User: The target is a DUF1905 domain-containing protein from Actinomycetota, possibly just one domain of it: MTEGSRFTAPLWRSQTVDAWHFVTLPPDAAALVGERPRPQRGFGSVRVQVRVGSTIWRTSVFPDRASASYLLPVKRSVRLAEDLEEGEPVTISLEVLE

The starting design is a 75-residue minibinder: EEEKKYYLFFQYDKDGNLVKMSSTEAKSDKFTYTFDGVTVTVSGLKYDEDAAPKPYTFKDKDGNTHVLTVPTQKQ

Co-folded model of the target and the binder:
């Protein structure tokens, strides 16, 4: 039974899409996201609920074969609410949604 | 400072590799997307942070299928 994952990973800023920020899921979190038996639609993006500090929001994680993982976009309102800066480690609780 | 709404385009090849990311401000339900000399109109775009992103497909110049997934967020 997959409930969720808690991990710490660095926030990084994209060099190709201006102002967009991401966290790359570490291997154990990526494995939990990827083991769900879901129909393949849109090449495997997965809806998730995410918590950072006191902020909870819903988004999708997107597969990235080069890192063997998923990319989690971290929107501006969350970065401002939790005072997140590029390069800093972020502790994240992530839960796959149906 | 005022946040802006964006589309983010994740482009995947037929093997599932992420081959391109691009972004544009979400001002229209349409966007002219270009990859490797191929131009496609992506239509029916909707800004909705709460929805699962809808996939869009197109064929590249060699006839191989690519998939775009298009999340929306404010930045």
């Amino acid at each position: 039974m997959t409930e969720g994952s808690r991990f710490t990973a660095p926030l990084w800023r994209s060099q190709t899409v201006d102002a967009w920020h991401f966290v790359t899921l570490p291997p154990d979190a990526a494995a939990l996201v990827g083991e769900r038996p879901r129909p393949q639609r849109g090449f495997g993006s997965v809806r998730v609920q995410v918590r950072v500090g006191s902020t909870i929001w819903r988004t999708s994680v997107f597969p990235d074969r080069a890192s063997a993982s998923y990319l989690l976009p971290v929107k501006r309102s969350v970065r401002l609410a939790e005072d997140l800066e590029e390069g800093e480690p972020v502790t994240i609780s992530l839960e796959v949604l149906e | 400072e005022e946040e802006k709404k964006y589309y983010l385009f994740f482009q995947y090849d037929k093997d599932g590799n992420l081959v391109k990311m691009s972004s544009t401000e979400a001002k229209s339900d349409k966007f002219t997307y270009t990859f490797d000399g191929v131009t496609v109109t992506v239509s029916g775009l909707k800004y909705d942070e709460d929805a699962a992103p809808k996939p869009y497909t197109f064929k590249d110049k060699d006839g191989n299928t690519h998939v775009l997934t298009v999340p929306t967020q404010k930045q």

Where do they meet?

Expert: The binder's strands lie against target Trp20, Phe22, Phe43 and Phe62, an aromatic surface bordered by basic residues such as Arg47, Lys75 and Arg76. All structures and changes in binding here are predictions, not measurements. Each variant is compared with its parent, the best design so far.

User: What does Asp13Val+Asp15Trp do to the binder?

Expert: Asp13, in strand 1, has no steady contact, while the loop backbone at Asp15 hydrogen-bonds to target Arg65. The variant ranks far worse and is dropped. Its placement is unreliable, so contacts cannot explain why, though two hydrophobic replacements might disturb the local fold.

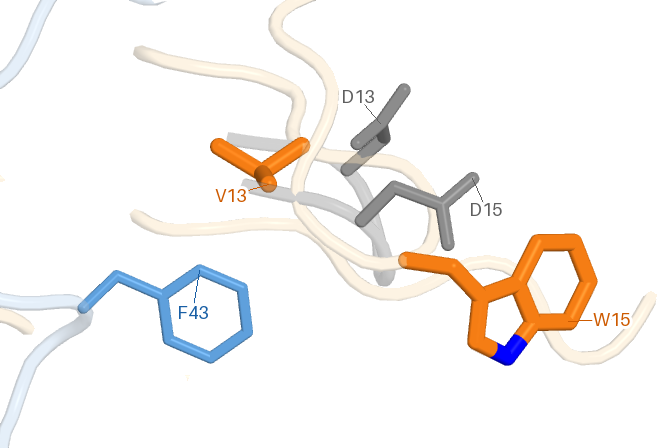
Asp13Val+Asp15Trp is overlaid on the parent's pose near target Phe43, with old side chains gray, new ones orange and target residues blue. Throughout, dashed lines are the polar contacts of just the one model drawn; only those that persist from model to model count as bonds in the text.

User: And Glu1Asp?

Expert: Glu1, at the binder's N-terminus, only grazes target Arg76. The variant ranks better and becomes the parent. Asp1 has no steady contact, so the benefit may be indirect: binder Glu3 gains a hydrogen bond to the target's Ser77 backbone and binder Ser23 settles against target Trp20, although contacts with target Phe43 and Arg47 are lost.

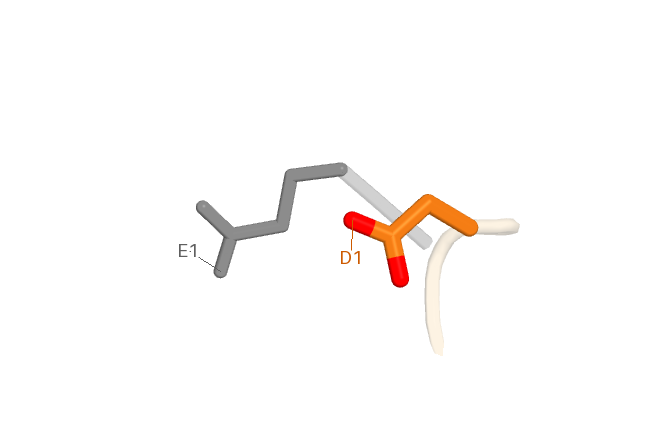
Glu1Asp is shown with the old binder overlaid on the new pose and no target residue close enough to draw.

User: What about Gln73Glu?

Expert: Gln73, in strand 6, rests against target Trp20 and Lys75 and hydrogen-bonds to Thr59. The replacement is computed to be unfavorable. Glutamate keeps the Trp20 and Thr59 contacts but loses Lys75, despite their opposite charges. A neutral amide may be easier to shield from water beside an aromatic ring.

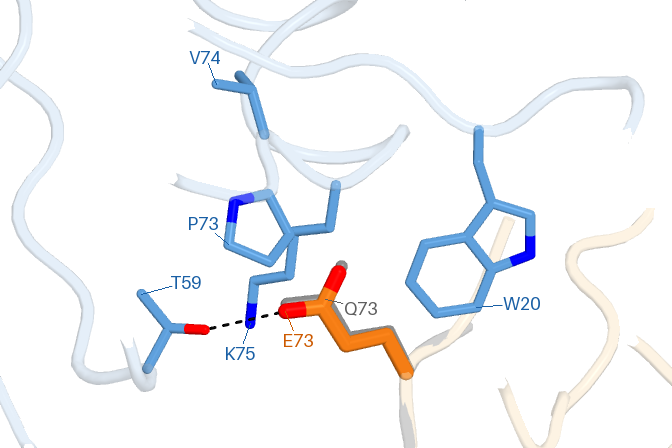
Gln73Glu is shown among target Trp20, Thr59 and Lys75.

User: How does Glu3Leu+Ser22Glu fare?

Expert: Glu3, in the opening loop, forms a salt bridge with target Arg76 and bonds to the Ser77 backbone. Binder Ser22, in strand 2, brushes target Val17. The pair ranks worse. Leu3 still touches Arg76 but makes neither polar interaction, and Glu22 remains peripheral. Losing those interactions may matter in this parent, though neither replacement is tested alone.

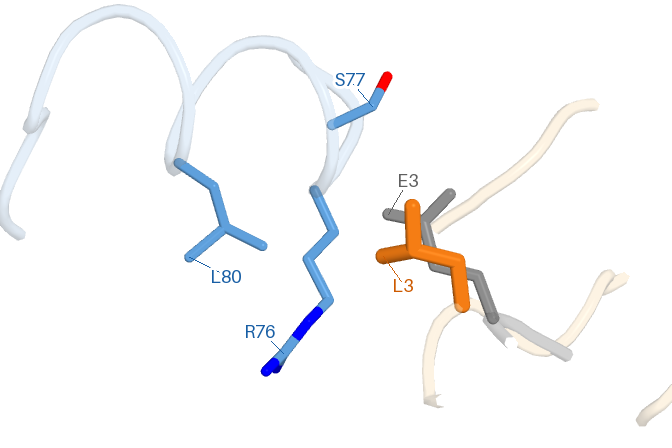
Glu3Leu appears beside target Arg76, Ser77 and Leu80.

User: What happens with Pro55Ser+Gln75Asn?

Expert: Pro55, in strand 5, lies against target Phe43. The binder's last residue, Gln75, touches target Trp20 and hydrogen-bonds to Arg79 and the Arg76 backbone. This variant ranks far worse. Ser55 only skims target Gly42 and Phe43, while Asn75 keeps Trp20 and a backbone bond to Arg76 but misses Arg79. Contacts with target Val17, Arg47 and Ser77 also go, so the cost may lie in how this variant sits overall.

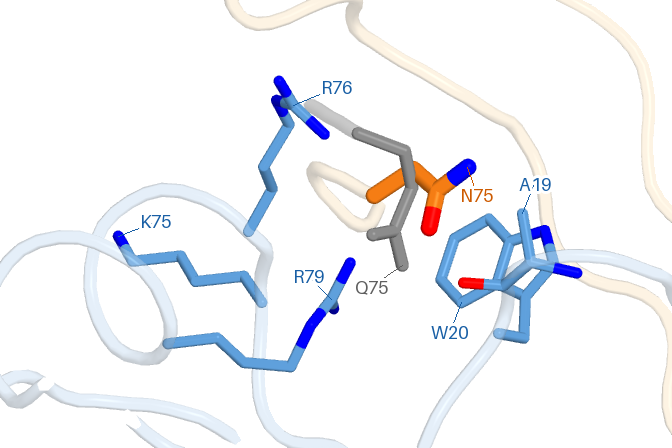
Gln75Asn is shown with target Trp20, Arg76 and Arg79.

User: And Tyr12Gln+Gly16Asn+Asn17Lys+Thr69Phe?

Expert: Tyr12, in strand 1, rests on target Pro63 and hydrogen-bonds to its backbone. Binder loop residues Gly16 and Asn17 graze target Arg65, and Thr69, in strand 6, meets target Phe62. The combination is computed to be strongly unfavorable. Gln12 loses Pro63, Phe69 shifts to target Gly42 and Phe43, and the loop gains nothing. Binder Leu8 and Phe10 also leave target Phe22, suggesting that strand 1 is less well seated.

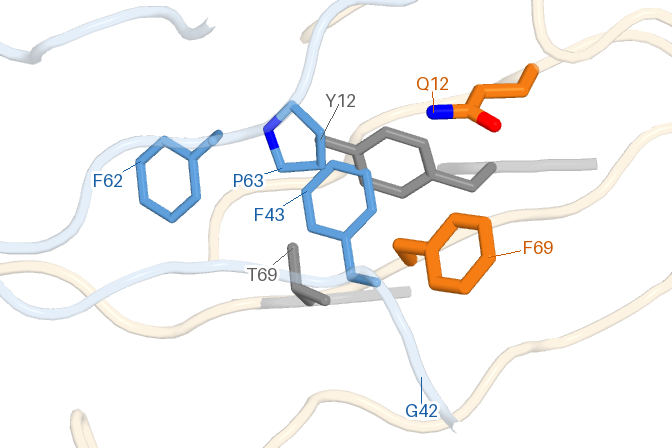
Tyr12Gln and Thr69Phe appear with target Gly42, Phe43, Phe62 and Pro63.

User: What of Tyr7Ala+Tyr12Trp+Asn17Met+Asp50Glu?

Expert: Binder Tyr12 holds target Pro63, while Tyr7, Asn17 and Asp50 lightly touch target Trp20, Arg65 and Arg47, respectively. The variant ranks far worse, and no dependable complex emerges. Tryptophan lacks tyrosine's hydroxyl and alanine could weaken strand 1, but both explanations are conjecture.

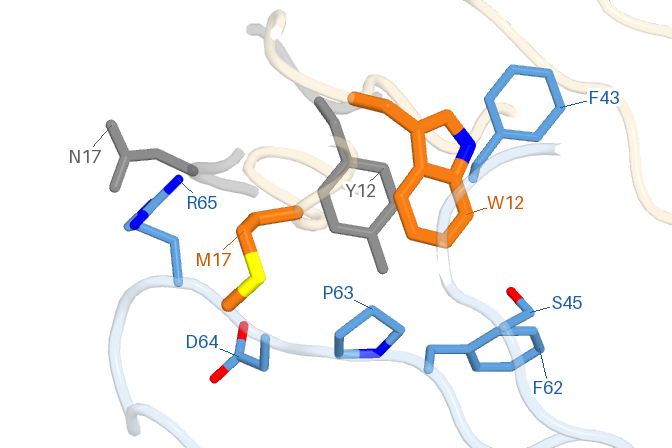
Tyr12Trp and Asn17Met are shown near target Phe43, Pro63 and Arg65.

User: How about Lys54Asp+Val67Thr+Thr69Val+Gln73Glu?

Expert: Lys54, in strand 5, has no steady partner. Along strand 6, Val67 meets target Phe43, Thr69 meets target Phe62, and Gln73 meets target Trp20, Thr59 and Lys75. The set ranks worse. Asp54 finds no partner, Thr67 keeps Phe43, Val69 reaches both phenylalanines, and Glu73 lacks the Thr59 bond. Gln73Glu plausibly contributes, since it is unfavorable alone.

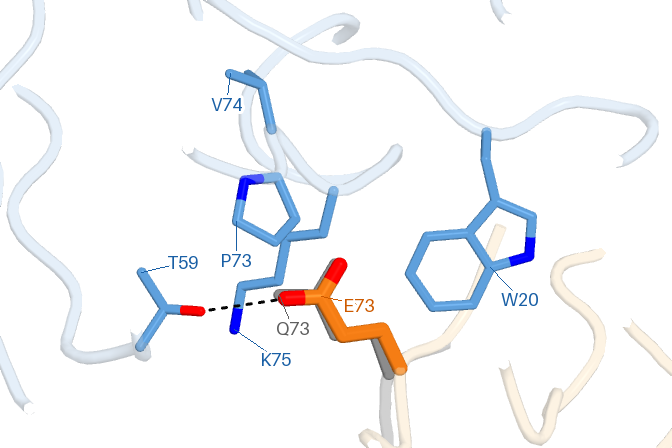
Gln73Glu is drawn beside target Trp20, Thr59 and Lys75.

User: What does Phe9Ile do?

Expert: Phe9 sits in strand 1 without steadily touching the target. The replacement is computed to be unfavorable. Ile9 makes no steady contact either, yet the interface shifts: binder Leu8 and Ser23 leave target Val17 and the bond to target Thr59 disappears, while other contacts form. The ring may support the binder's own fold.

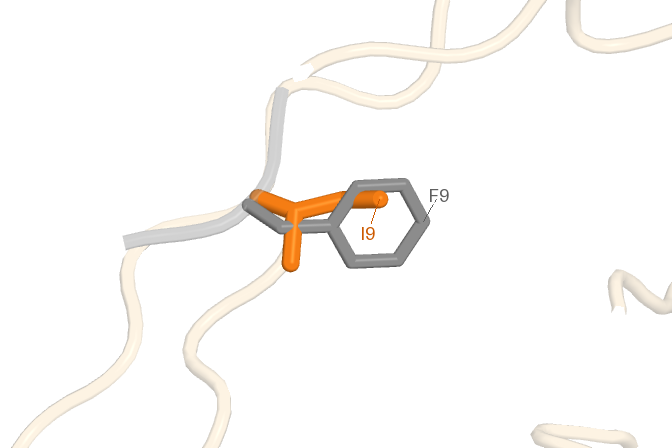
Phe9Ile is shown with no target residue near enough to draw.

User: And Thr69Val+Pro71Ala?

Expert: Both strand 6 residues lie against target Phe62. This pair ranks better and is carried forward. Ala71 keeps that contact and Val69 spans target Phe43 and Phe62, although hydrogen bonds to target Thr59 and Arg79 are lost elsewhere. Exchanging threonine's hydroxyl for a methyl plausibly suits the aromatic patch, but the credit cannot be separated from Pro71Ala.

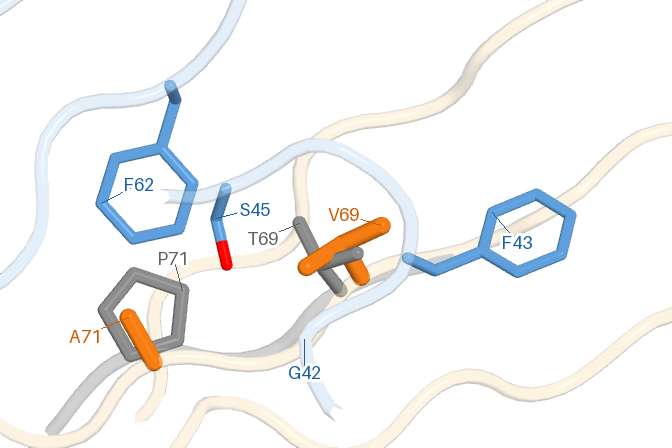
Thr69Val+Pro71Ala appears with target Gly42, Phe43, Ser45 and Phe62.

User: What about Lys54Glu+Pro55Ser+Asp62Asn+Gln75Asn?

Expert: Binder Lys54 and loop residue Asp62 have no steady partners, Pro55 touches target Phe43, and Gln75 now touches only target Trp20. The combination is computed to be favorable and becomes the parent. Glu54 forms a salt bridge with target Arg41, Ser55 only skims the surface, and Asn62 stays free. Asn75 keeps Trp20 and hydrogen-bonds to target Arg79 and the Ala19 and Arg76 backbones. Pro55Ser+Gln75Asn ranks far worse in the earlier parent, so context matters. The new salt bridge and richer terminal bonding may make the difference.

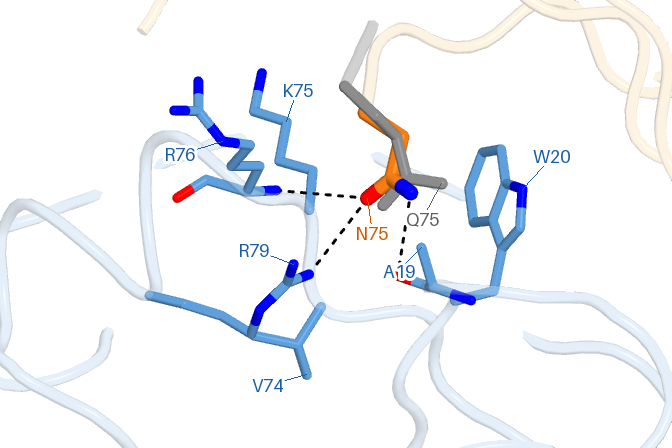
Gln75Asn is shown among target Ala19, Trp20, Arg76 and Arg79.

User: How does Glu2Val+Glu3Leu+Leu18Phe+Ala71Tyr fare?

Expert: In the binder's loops, Glu2 grazes target Arg76, Glu3 hydrogen-bonds to target Ser77, and Leu18 brushes target Pro63, Asp64 and Leu71. Binder Ala71 meets target Phe62. The variant ranks far worse. Val2 has no steady contact and Leu3 loses the bonds, while Phe18 presses on Asp64 and Leu71 and Tyr71 keeps Phe62. Contacts with target Arg47 vanish, so the larger rings may be displacing the binder.

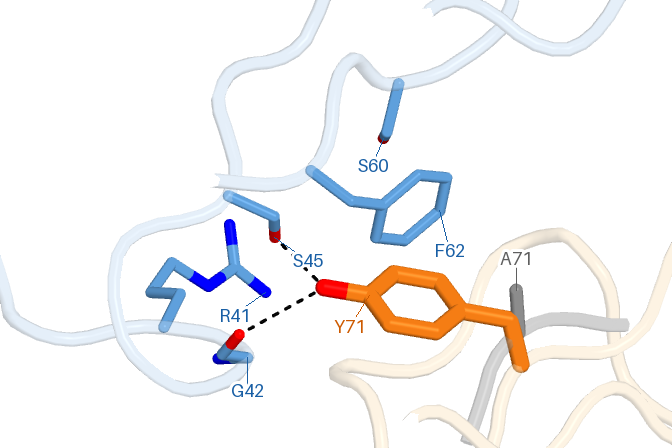
Ala71Tyr is drawn near target Arg41, Ser45, Ser60 and Phe62.

User: And Leu8Met+Tyr12Phe+Glu49Trp+Val69His?

Expert: Leu8 touches target Trp20, Tyr12 holds target Phe43 and Pro63, Glu49's loop backbone bonds to target Arg47, and Val69 spans target Phe43 and Phe62. The result is computed to be strongly unfavorable. The pose is too uncertain to read, though removing tyrosine's hydroxyl and putting polar histidine on a hydrophobic patch could both hurt.

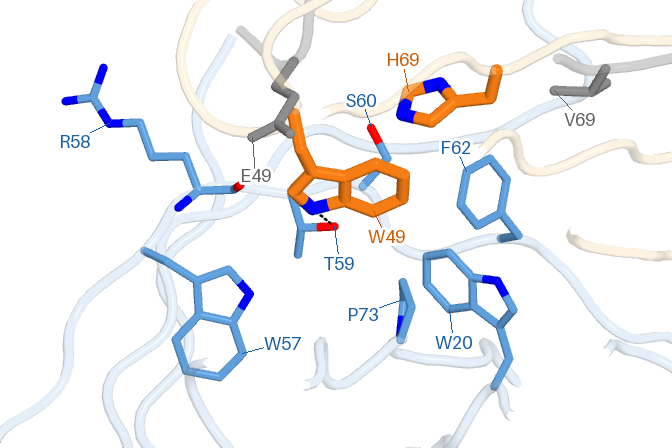
Glu49Trp and Val69His appear with target Trp20, Trp57, Thr59 and Phe62.

User: What happens with Tyr12Thr+Glu49Asp?

Expert: Tyr12 lies against target Phe43 and Pro63, bonding to the latter's backbone, and Glu49 bonds to target Arg47. This pair ranks far worse. Asp49 preserves its backbone bond, whereas Thr12 scarcely reaches Phe43 and loses Pro63. Binder Phe10 also trades target Phe22 for Phe43. Threonine's short reach is the likelier cause, though it is not isolated.

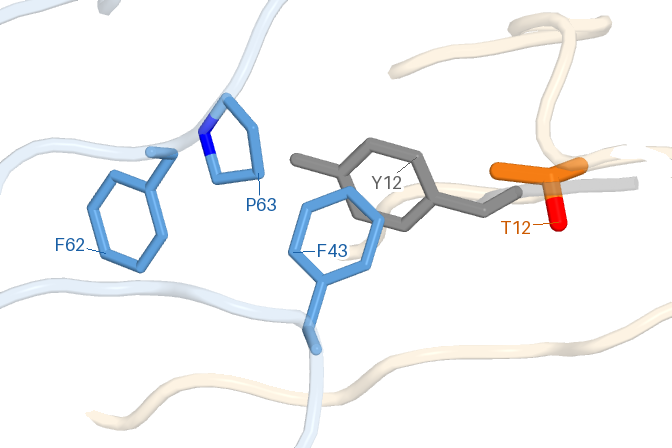
Tyr12Thr is shown beside target Phe43, Phe62 and Pro63.

User: What about Leu8Glu?

Expert: Leu8, in strand 1, rests against target Trp20. This single replacement ranks far worse. Glu8 still touches Trp20 and no other contacts change, so the likely penalty is chemical: a carboxylate gives up water to sit against the ring, with no salt bridge to compensate.

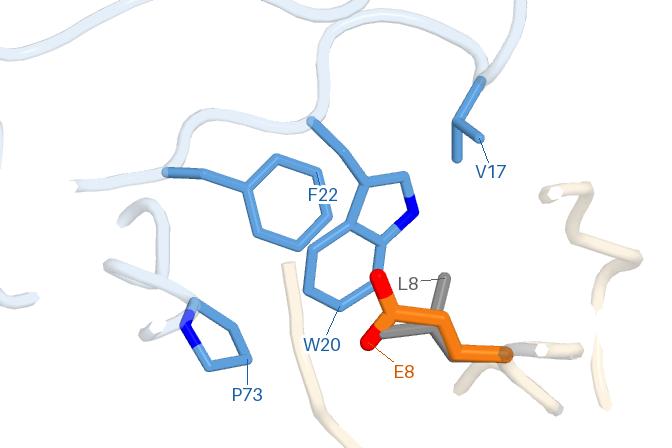
Leu8Glu appears among target Val17, Trp20, Phe22 and Pro73.

User: And Pro53Ile?

Expert: Pro53, in the loop before strand 5, fits against target Ser60 and Phe62. Isoleucine is computed to be strongly unfavorable. It keeps Phe62 but loses Ser60, and binder Glu49 and Ala52 both release target Arg47. Proline's rigid ring probably holds this loop in a shape that matches the target.

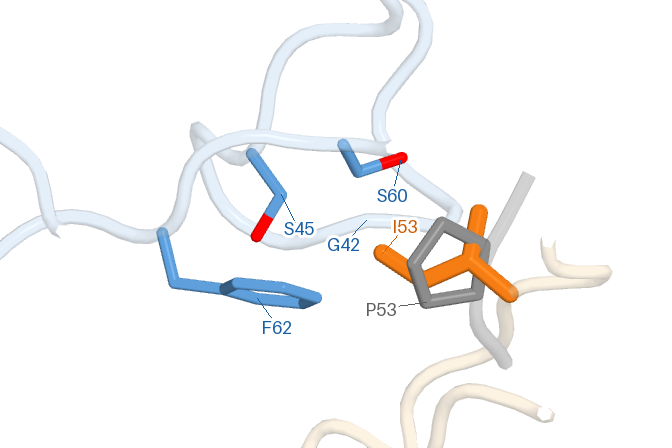
Pro53Ile is drawn with target Gly42, Ser45, Ser60 and Phe62.

User: How about Glu54Lys+Val67Thr?

Expert: Glu54 pairs with target Arg41, and Val67 touches target Phe43. The variant ranks worse. Lys54 loses the salt bridge, while Thr67 keeps its contact but brings a hydroxyl to a hydrophobic spot. Either could be responsible, and hydrogen bonds to target Thr59, Arg76 and Ser77 also disappear elsewhere.

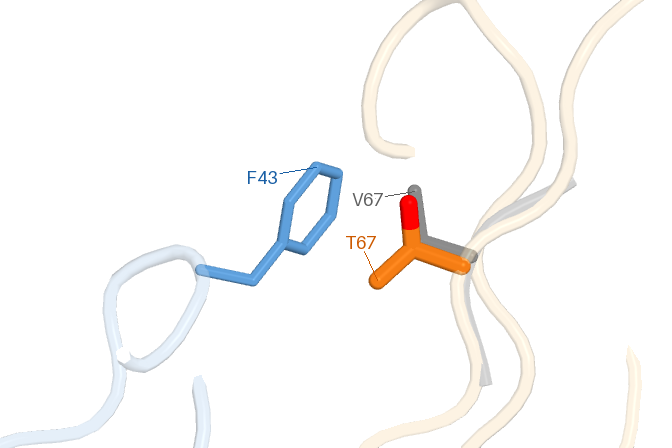
Val67Thr is shown next to target Phe43.

User: What does Asp1Gly+Glu3Asn do?

Expert: In this parent, Asp1 makes a salt bridge and a backbone hydrogen bond with target Arg76, and Glu3 bonds to target Ser77. The variant ranks about the same, so the parent stays. Gly1 merely grazes Arg76 and Asn3 has no steady partner. These terminal interactions seem to add little here, perhaps because water competes for them.

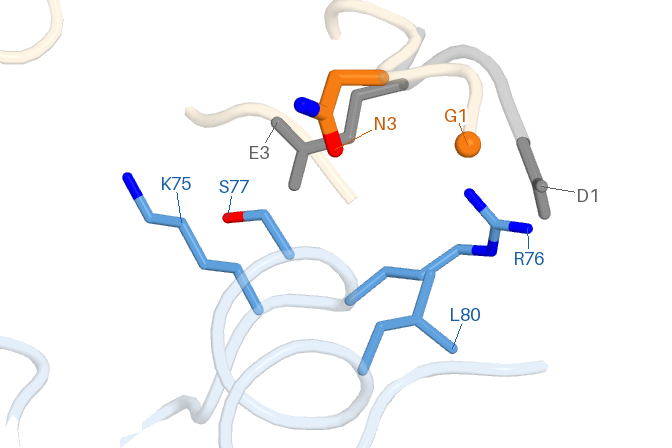
Asp1Gly+Glu3Asn appears near target Lys75, Arg76, Ser77 and Leu80.

User: Which design is best overall?

Expert: The design carrying Glu1Asp+Lys54Glu+Pro55Ser+Asp62Asn+Thr69Val+Pro71Ala+Gln75Asn, which ranks far better than the start and has a confidently predicted interface. Its sequence is: DEEKKYYLFFQYDKDGNLVKMSSTEAKSDKFTYTFDGVTVTVSGLKYDEDAAPESYTFKDKNGNTHVLVVATQKN

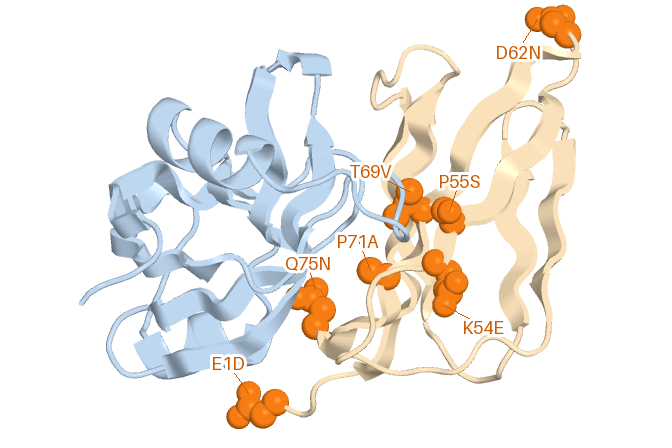
The whole final complex shows the target in pale blue and the binder in pale orange, with side chains that differ from the start as orange spheres.

User: What does this target want from a binder?

Expert: The predictions favor hydrophobic cover for its aromatic surface: binder Tyr6 and Leu8 on target Trp20, Phe10 on target Phe22 and Phe62, and compact Val67, Val69 and Ala71 across target Phe43 and Phe62. They also favor binder Pro53 against target Ser60 and Phe62, and Tyr12 reaching the target's Pro63 backbone, although Tyr12 is only ever replaced alongside other residues.

Around that center, they favor neutral binder Gln73 near target Thr59 and, within the final combination, acidic Glu54 facing target Arg41 and Asn75 bonding to target Ala19, Arg76 and Arg79. They disfavor negative charge beside target Trp20, especially at binder position 8, and isoleucine in place of binder Pro53 or Phe9, residues that may keep the interface in shape.